Side-chain replacements in a nanobody against a DUF2190 family protein

The target is a DUF2190 family protein: MIRTGNEKLDSRTLLLPVASGESITEATMVAIGADGYAVPATAAAGLIVAGVAMEPADNSGGEAGDMQVLVRRGAFVFDNSATVANAVKKTDILKTCYIEDSVTVSMSSTGSSPAGTVLAVDDDGVTVEFNQPTMPATNN

The starting nanobody, numbered sequentially along its chain, is: QLQLVESGGGLVQAGGSMRLSCAASRNIEYDVVGWHRQAPGKQRELVAKIFEGTTTYADSVKGRFTISRDNTKNTVYLQMNSLKVEDTAVYYCAARLGAFPGSYWGQGTQVTVSS

All structures and binding outcomes here are computational estimates, and none has been measured.

The first candidate combines A99V and F100P in the binder's CDR3 loop. Ala99 forms backbone hydrogen bonds with target Ala27 and Val77 and rests against Val52 and Phe78, while binder Phe100 covers target Glu26, Ala27, Val52, Met54 and Phe76. Introducing the pair is predicted to lower binding sharply, so the starting design remains the incumbent, the best so far. No reliable bound structure emerges. Losing the aromatic ring or distorting the bonded backbone could each be responsible.

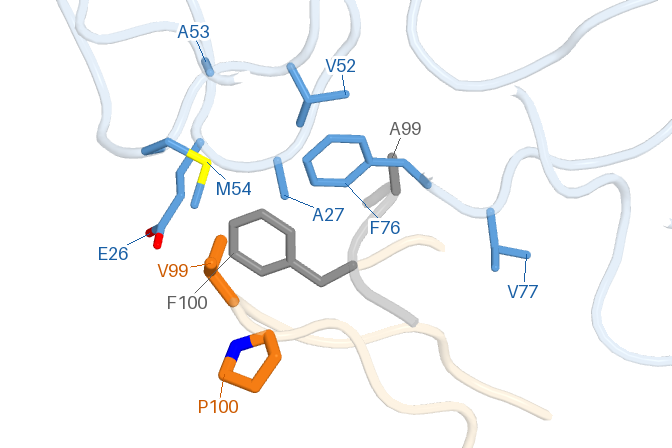
A99V and F100P laid onto the incumbent's pose near target Ala27, Val52, Met54 and Phe76, with old side chains gray, new ones orange and target residues blue. Throughout, dashed lines are the polar contacts of just the one model drawn; a bond that most other predictions lack is treated as absent in the text.

The next candidate carries T54R in CDR2, where threonine has no lasting contact with the target. Introduced into the binder, it compromises predicted affinity and is dropped. The variant cannot be placed on the target with confidence, so contacts offer no explanation.

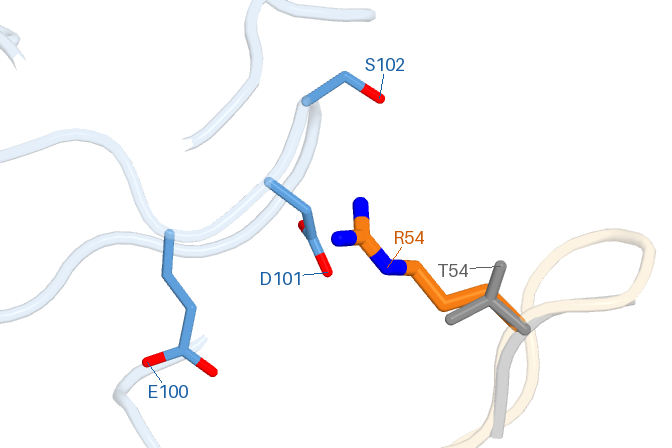
T54R laid onto the incumbent's pose beside target Glu100, Asp101 and Ser102.

P101R replaces a CDR3 proline that lies against target Val77. It appears to impair modelled binding, and proline stays. Arginine only grazes the valine, and binder Arg96 loses its hydrogen bond to the backbone of target Asp124. The rigid proline ring probably helps shape the surrounding loop.

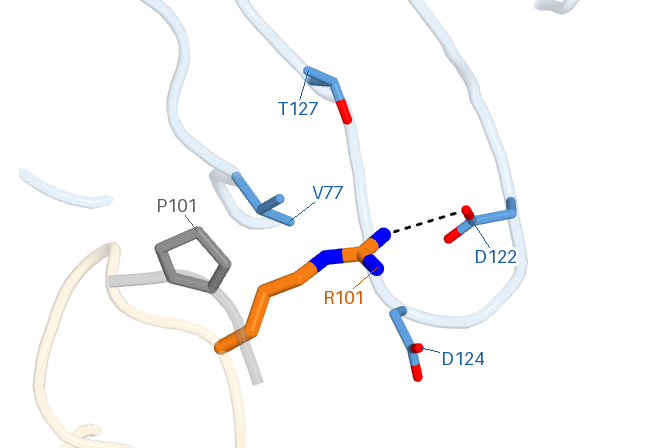
P101R with target Val77, Asp122, Asp124 and Thr127.

T54K puts lysine in place of the uninvolved CDR2 threonine. In a word, the prediction is neutral, and the incumbent stands. Lysine reaches target Asp101 and forms a salt bridge, which may only just repay the cost of ordering and desolvating a flexible side chain. Since arginine fares worse here, positive charge alone does not seem to help.

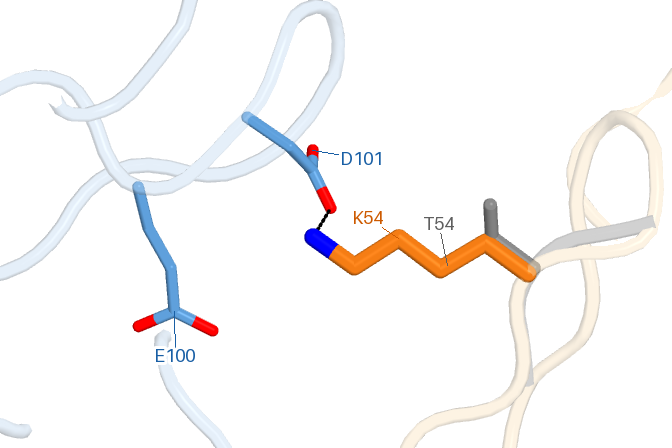
T54K with target Glu100 and Asp101.

L97K changes a CDR3 leucine that only brushes target Ala27. In short, better binding is expected, and this candidate becomes the incumbent. Lys97 lies along target Glu26 and forms a salt bridge with it, while binder Leu46 gains contact with target Ala82. The likely benefit is that an underused hydrophobic group gives way to one that complements a nearby acid.

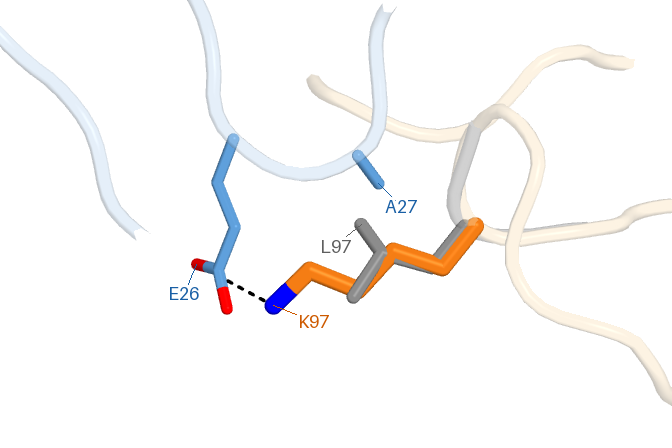
L97K with target Glu26 and Ala27.

Y30N replaces a CDR1 tyrosine that has no consistent partner on the target. Under this replacement, computed affinity moves upward, and Asn30 joins Lys97 in the incumbent. Asparagine finds no partner either, so the contacts do not explain the gain. An indirect effect on loop conformation is possible.

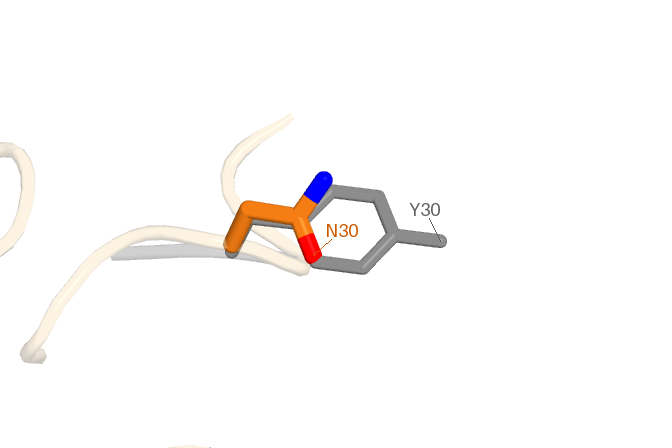
Y30N, with no target residue near enough to be drawn.

Another candidate pairs E52D with T54K in CDR2. Glu52 touches and hydrogen-bonds to target Thr25, whereas binder Thr54 is unengaged. Introducing both is predicted to lower binding, and neither is kept. Lys54 again bridges to target Asp101, but binder Asp52 holds no stable contact. Binder Arg96 and Trp105 also lose hydrogen bonds to the target's Val77 backbone and Asp124, respectively, and binder Ser103 parts from that aspartate. Because T54K alone is neutral in an earlier background, the shorter reach of Asp52 is the likelier cause, though it is not tested separately.

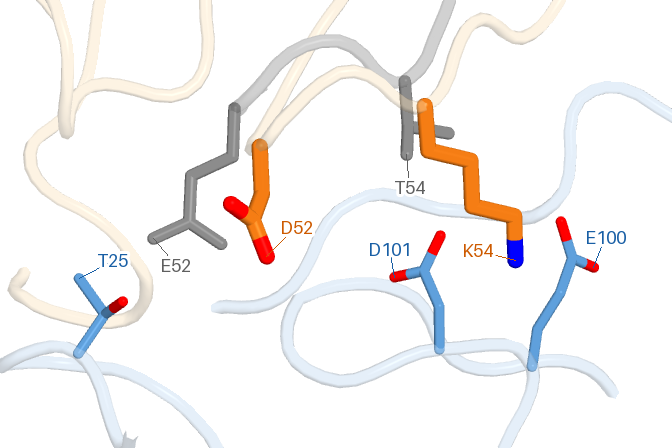
E52D and T54K with target Thr25, Glu100 and Asp101.

G102P and S103A alter adjacent CDR3 residues, of which the glycine makes no persistent contact and the serine sits against target Asp124. Together they give an improved predicted affinity, and both enter the incumbent. The contacts at these positions are unchanged, with Pro102 free and Ala103 against the same aspartate. Proline may stiffen the loop in a useful shape, but its contribution cannot be separated from that of alanine.

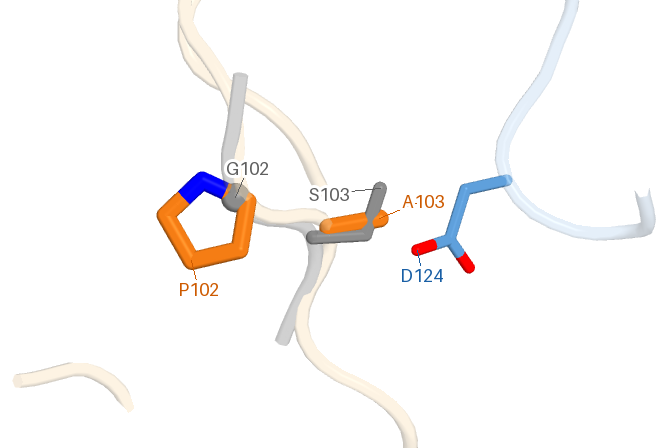
G102P and S103A with target Asp124.

P101I exchanges the binder proline on target Val77 for a branched hydrophobic residue. It appears to impair modelled binding severely and is set aside. Isoleucine still meets the valine, but binder Arg96 loses its hydrogen bond to the target's Val77 backbone and its contact with Phe78. Framework Arg44 also leaves target Asp123. These losses suggest that proline matters for positioning other residues.

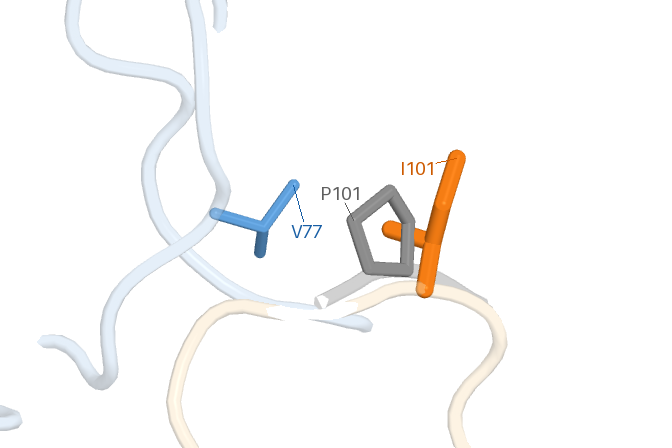
P101I with target Val77.

P101L substitutes leucine for the same proline beside target Val77. The predicted result can be summed up as much worse, so the incumbent is unchanged. Leucine keeps the local contact, yet the same Arg96 hydrogen bond and Arg44 contact disappear, and binder Glu52 no longer nestles against target Thr25. With arginine, isoleucine and leucine all disfavored, proline's compact shape and backbone constraint seem more important than hydrophobicity.

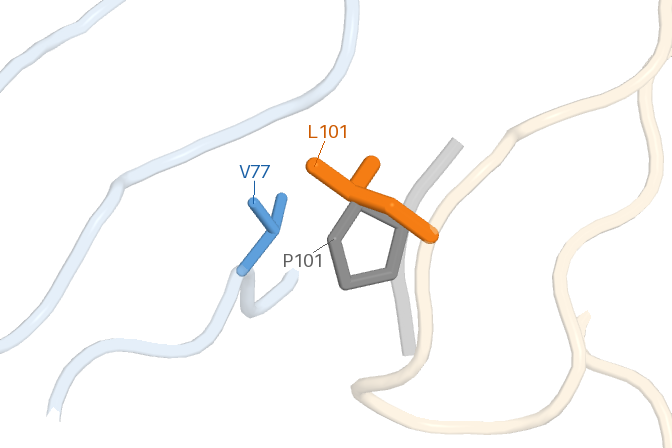
P101L with target Val77.

K49R changes a CDR2 lysine that lies against target Asp79, forms a salt bridge with it and hydrogen-bonds to target Thr104. Put briefly, little change in binding is expected, and lysine is retained. Arginine still touches Asp79 but trades both polar interactions for a hydrogen bond to the backbone of target Asn80. The gain and losses may roughly cancel.

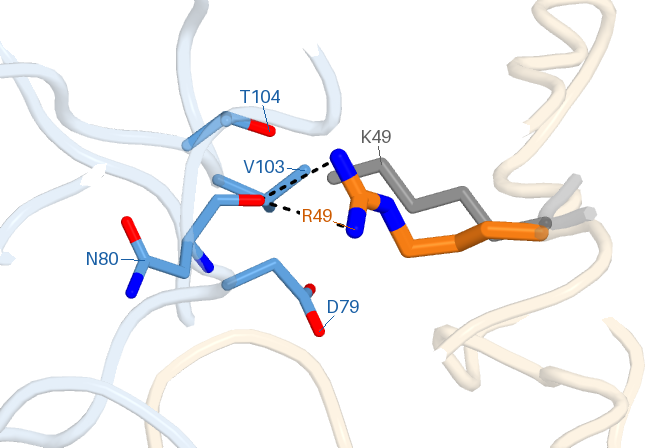
K49R with target Asp79, Asn80, Val103 and Thr104.

R96V and F100G come together in CDR3. On the target, the arginine forms a salt bridge with Asp79, hydrogen-bonds to the backbones of Val77 and Asp124, and leans on Val77 and Phe78. The phenylalanine covers the target patch around Val52, Met54 and Phe76. Under these replacements, computed affinity moves steeply downward, and the candidate is discarded. No dependable complex is obtained, plausibly because a polar network and a hydrophobic anchor are removed at once. The share of each is unknown.

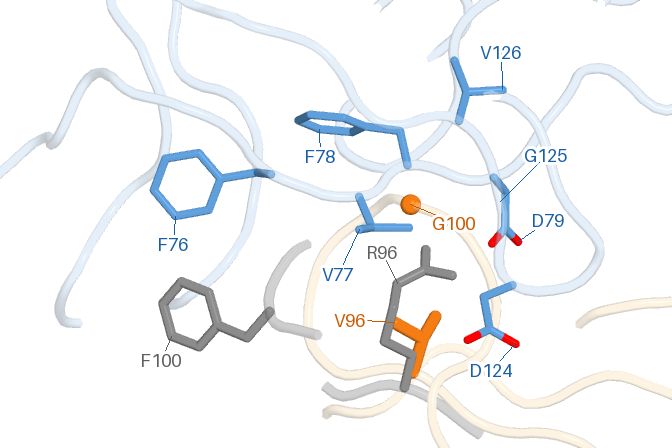
R96V and F100G laid onto the incumbent's pose near target Phe76, Val77, Phe78, Asp79 and Asp124.

F51D replaces the CDR2 phenylalanine that rests on target Thr28 and Val103. Introducing it is predicted to lower binding greatly, so phenylalanine stays. Aspartate loses the threonine and scarcely reaches the valine. A short, charged group is probably a poor cover for this surface, particularly on a target face already rich in acids.

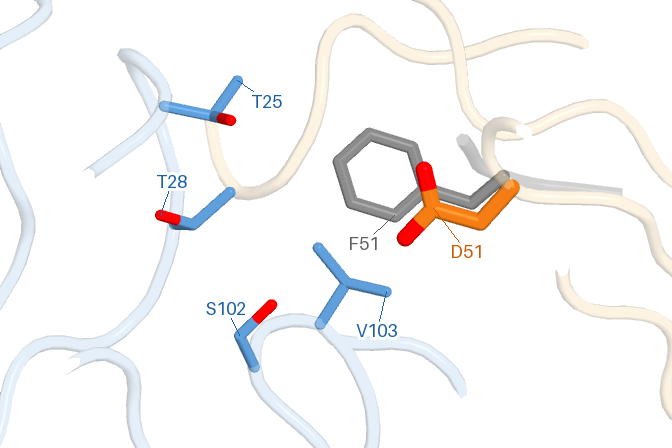
F51D with target Thr25, Thr28, Ser102 and Val103.

A99S adds a hydroxyl to the CDR3 alanine that pairs with the backbones of target Ala27 and Val77 and touches Val52 and Phe78. It gives a badly compromised predicted affinity and is not carried forward. Serine preserves those contacts and even adds a hydrogen bond to the Ala27 backbone, although binder Arg44 loses target Asp123. The contacts hardly account for so large a drop. One possibility is that burying a hydroxyl among nonpolar side chains costs more than the new bond returns.

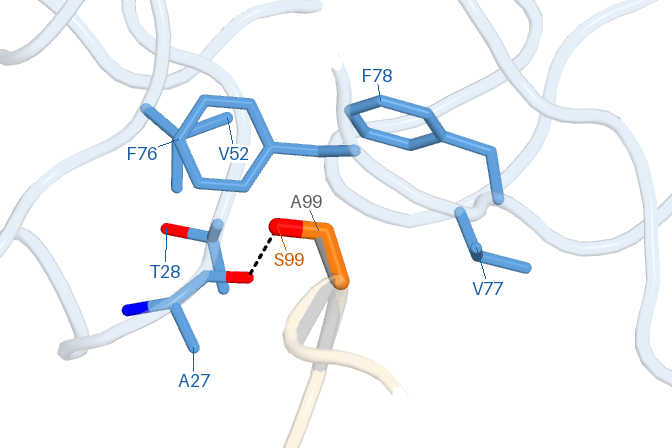
A99S with target Ala27, Val52, Val77 and Phe78.

A99R and A103G change that same alanine, beside target Val52 and Phe78, along with the CDR3 alanine against target Asp124. The pair appears to impair modelled binding heavily, and the incumbent holds. Arg99 spreads across target Ala27, Val52, Phe76 and Phe78. It keeps the backbone pairing with Ala27 but loses that with Val77, although it still hydrogen-bonds to the valine's backbone. Binder Gly103 makes no stable contact.

Elsewhere, binder Phe51 gains target Thr25 and binder Asp59 gains target Thr83 and Val84, while binder Arg44, Lys49 and Glu52 lose packing contacts. The interface may be shifting to accommodate arginine, but the glycine could also contribute.

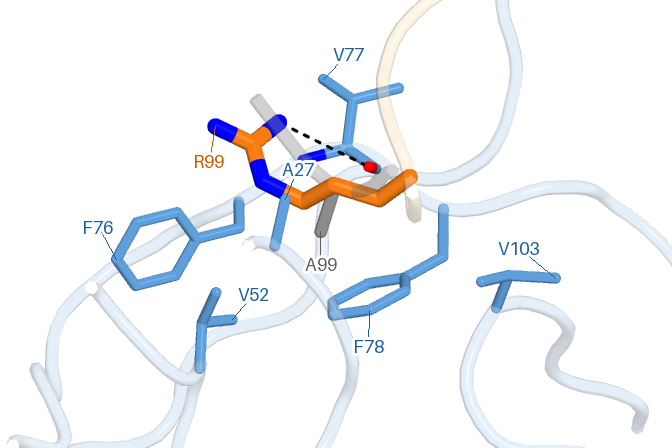
A99R with target Ala27, Val52, Phe76, Val77 and Phe78.

The best design overall carries Y30N, L97K, G102P and S103A. Its interface is modelled with confidence, and it is predicted to bind far better than the starting nanobody. Its sequence is: QLQLVESGGGLVQAGGSMRLSCAASRNIENDVVGWHRQAPGKQRELVAKIFEGTTTYADSVKGRFTISRDNTKNTVYLQMNSLKVEDTAVYYCAARKGAFPPAYWGQGTQVTVSS

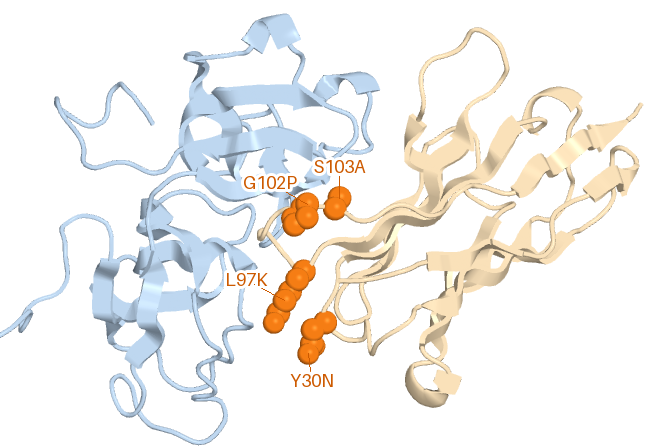
The whole final complex, with the target pale blue, the binder pale orange and side chains that differ from the start as orange spheres.

The predictions favor a binder whose CDR3 carries the interface. Arg96 supplies a long, basic side chain for target Asp79 and nearby backbone groups. Binder position 99 suits a small, nonpolar alanine that pairs with the backbones of target Ala27 and Val77, followed by Phe100 over the hydrophobic patch and proline at 101. The case for Arg96 and Phe100 rests on their contacts and on double replacements. Lysine is favored at 97, opposite target Glu26, as are the Pro102 and Ala103 pair and, for unclear reasons, Asn30.

Around this core, the predictions favor an aromatic ring at binder position 51, the reach of glutamate at 52, and either lysine or arginine at 49. Binder Val32 meets target Val103, while framework Arg44 and Trp105 engage the target's acidic Asp123 and Asp124 loop. The predictions disfavor polarity and probably bulk at 99, replacing Pro101, an acid at 51 and arginine at 54, and they do not reliably reward an extra hydrogen bond or salt bridge.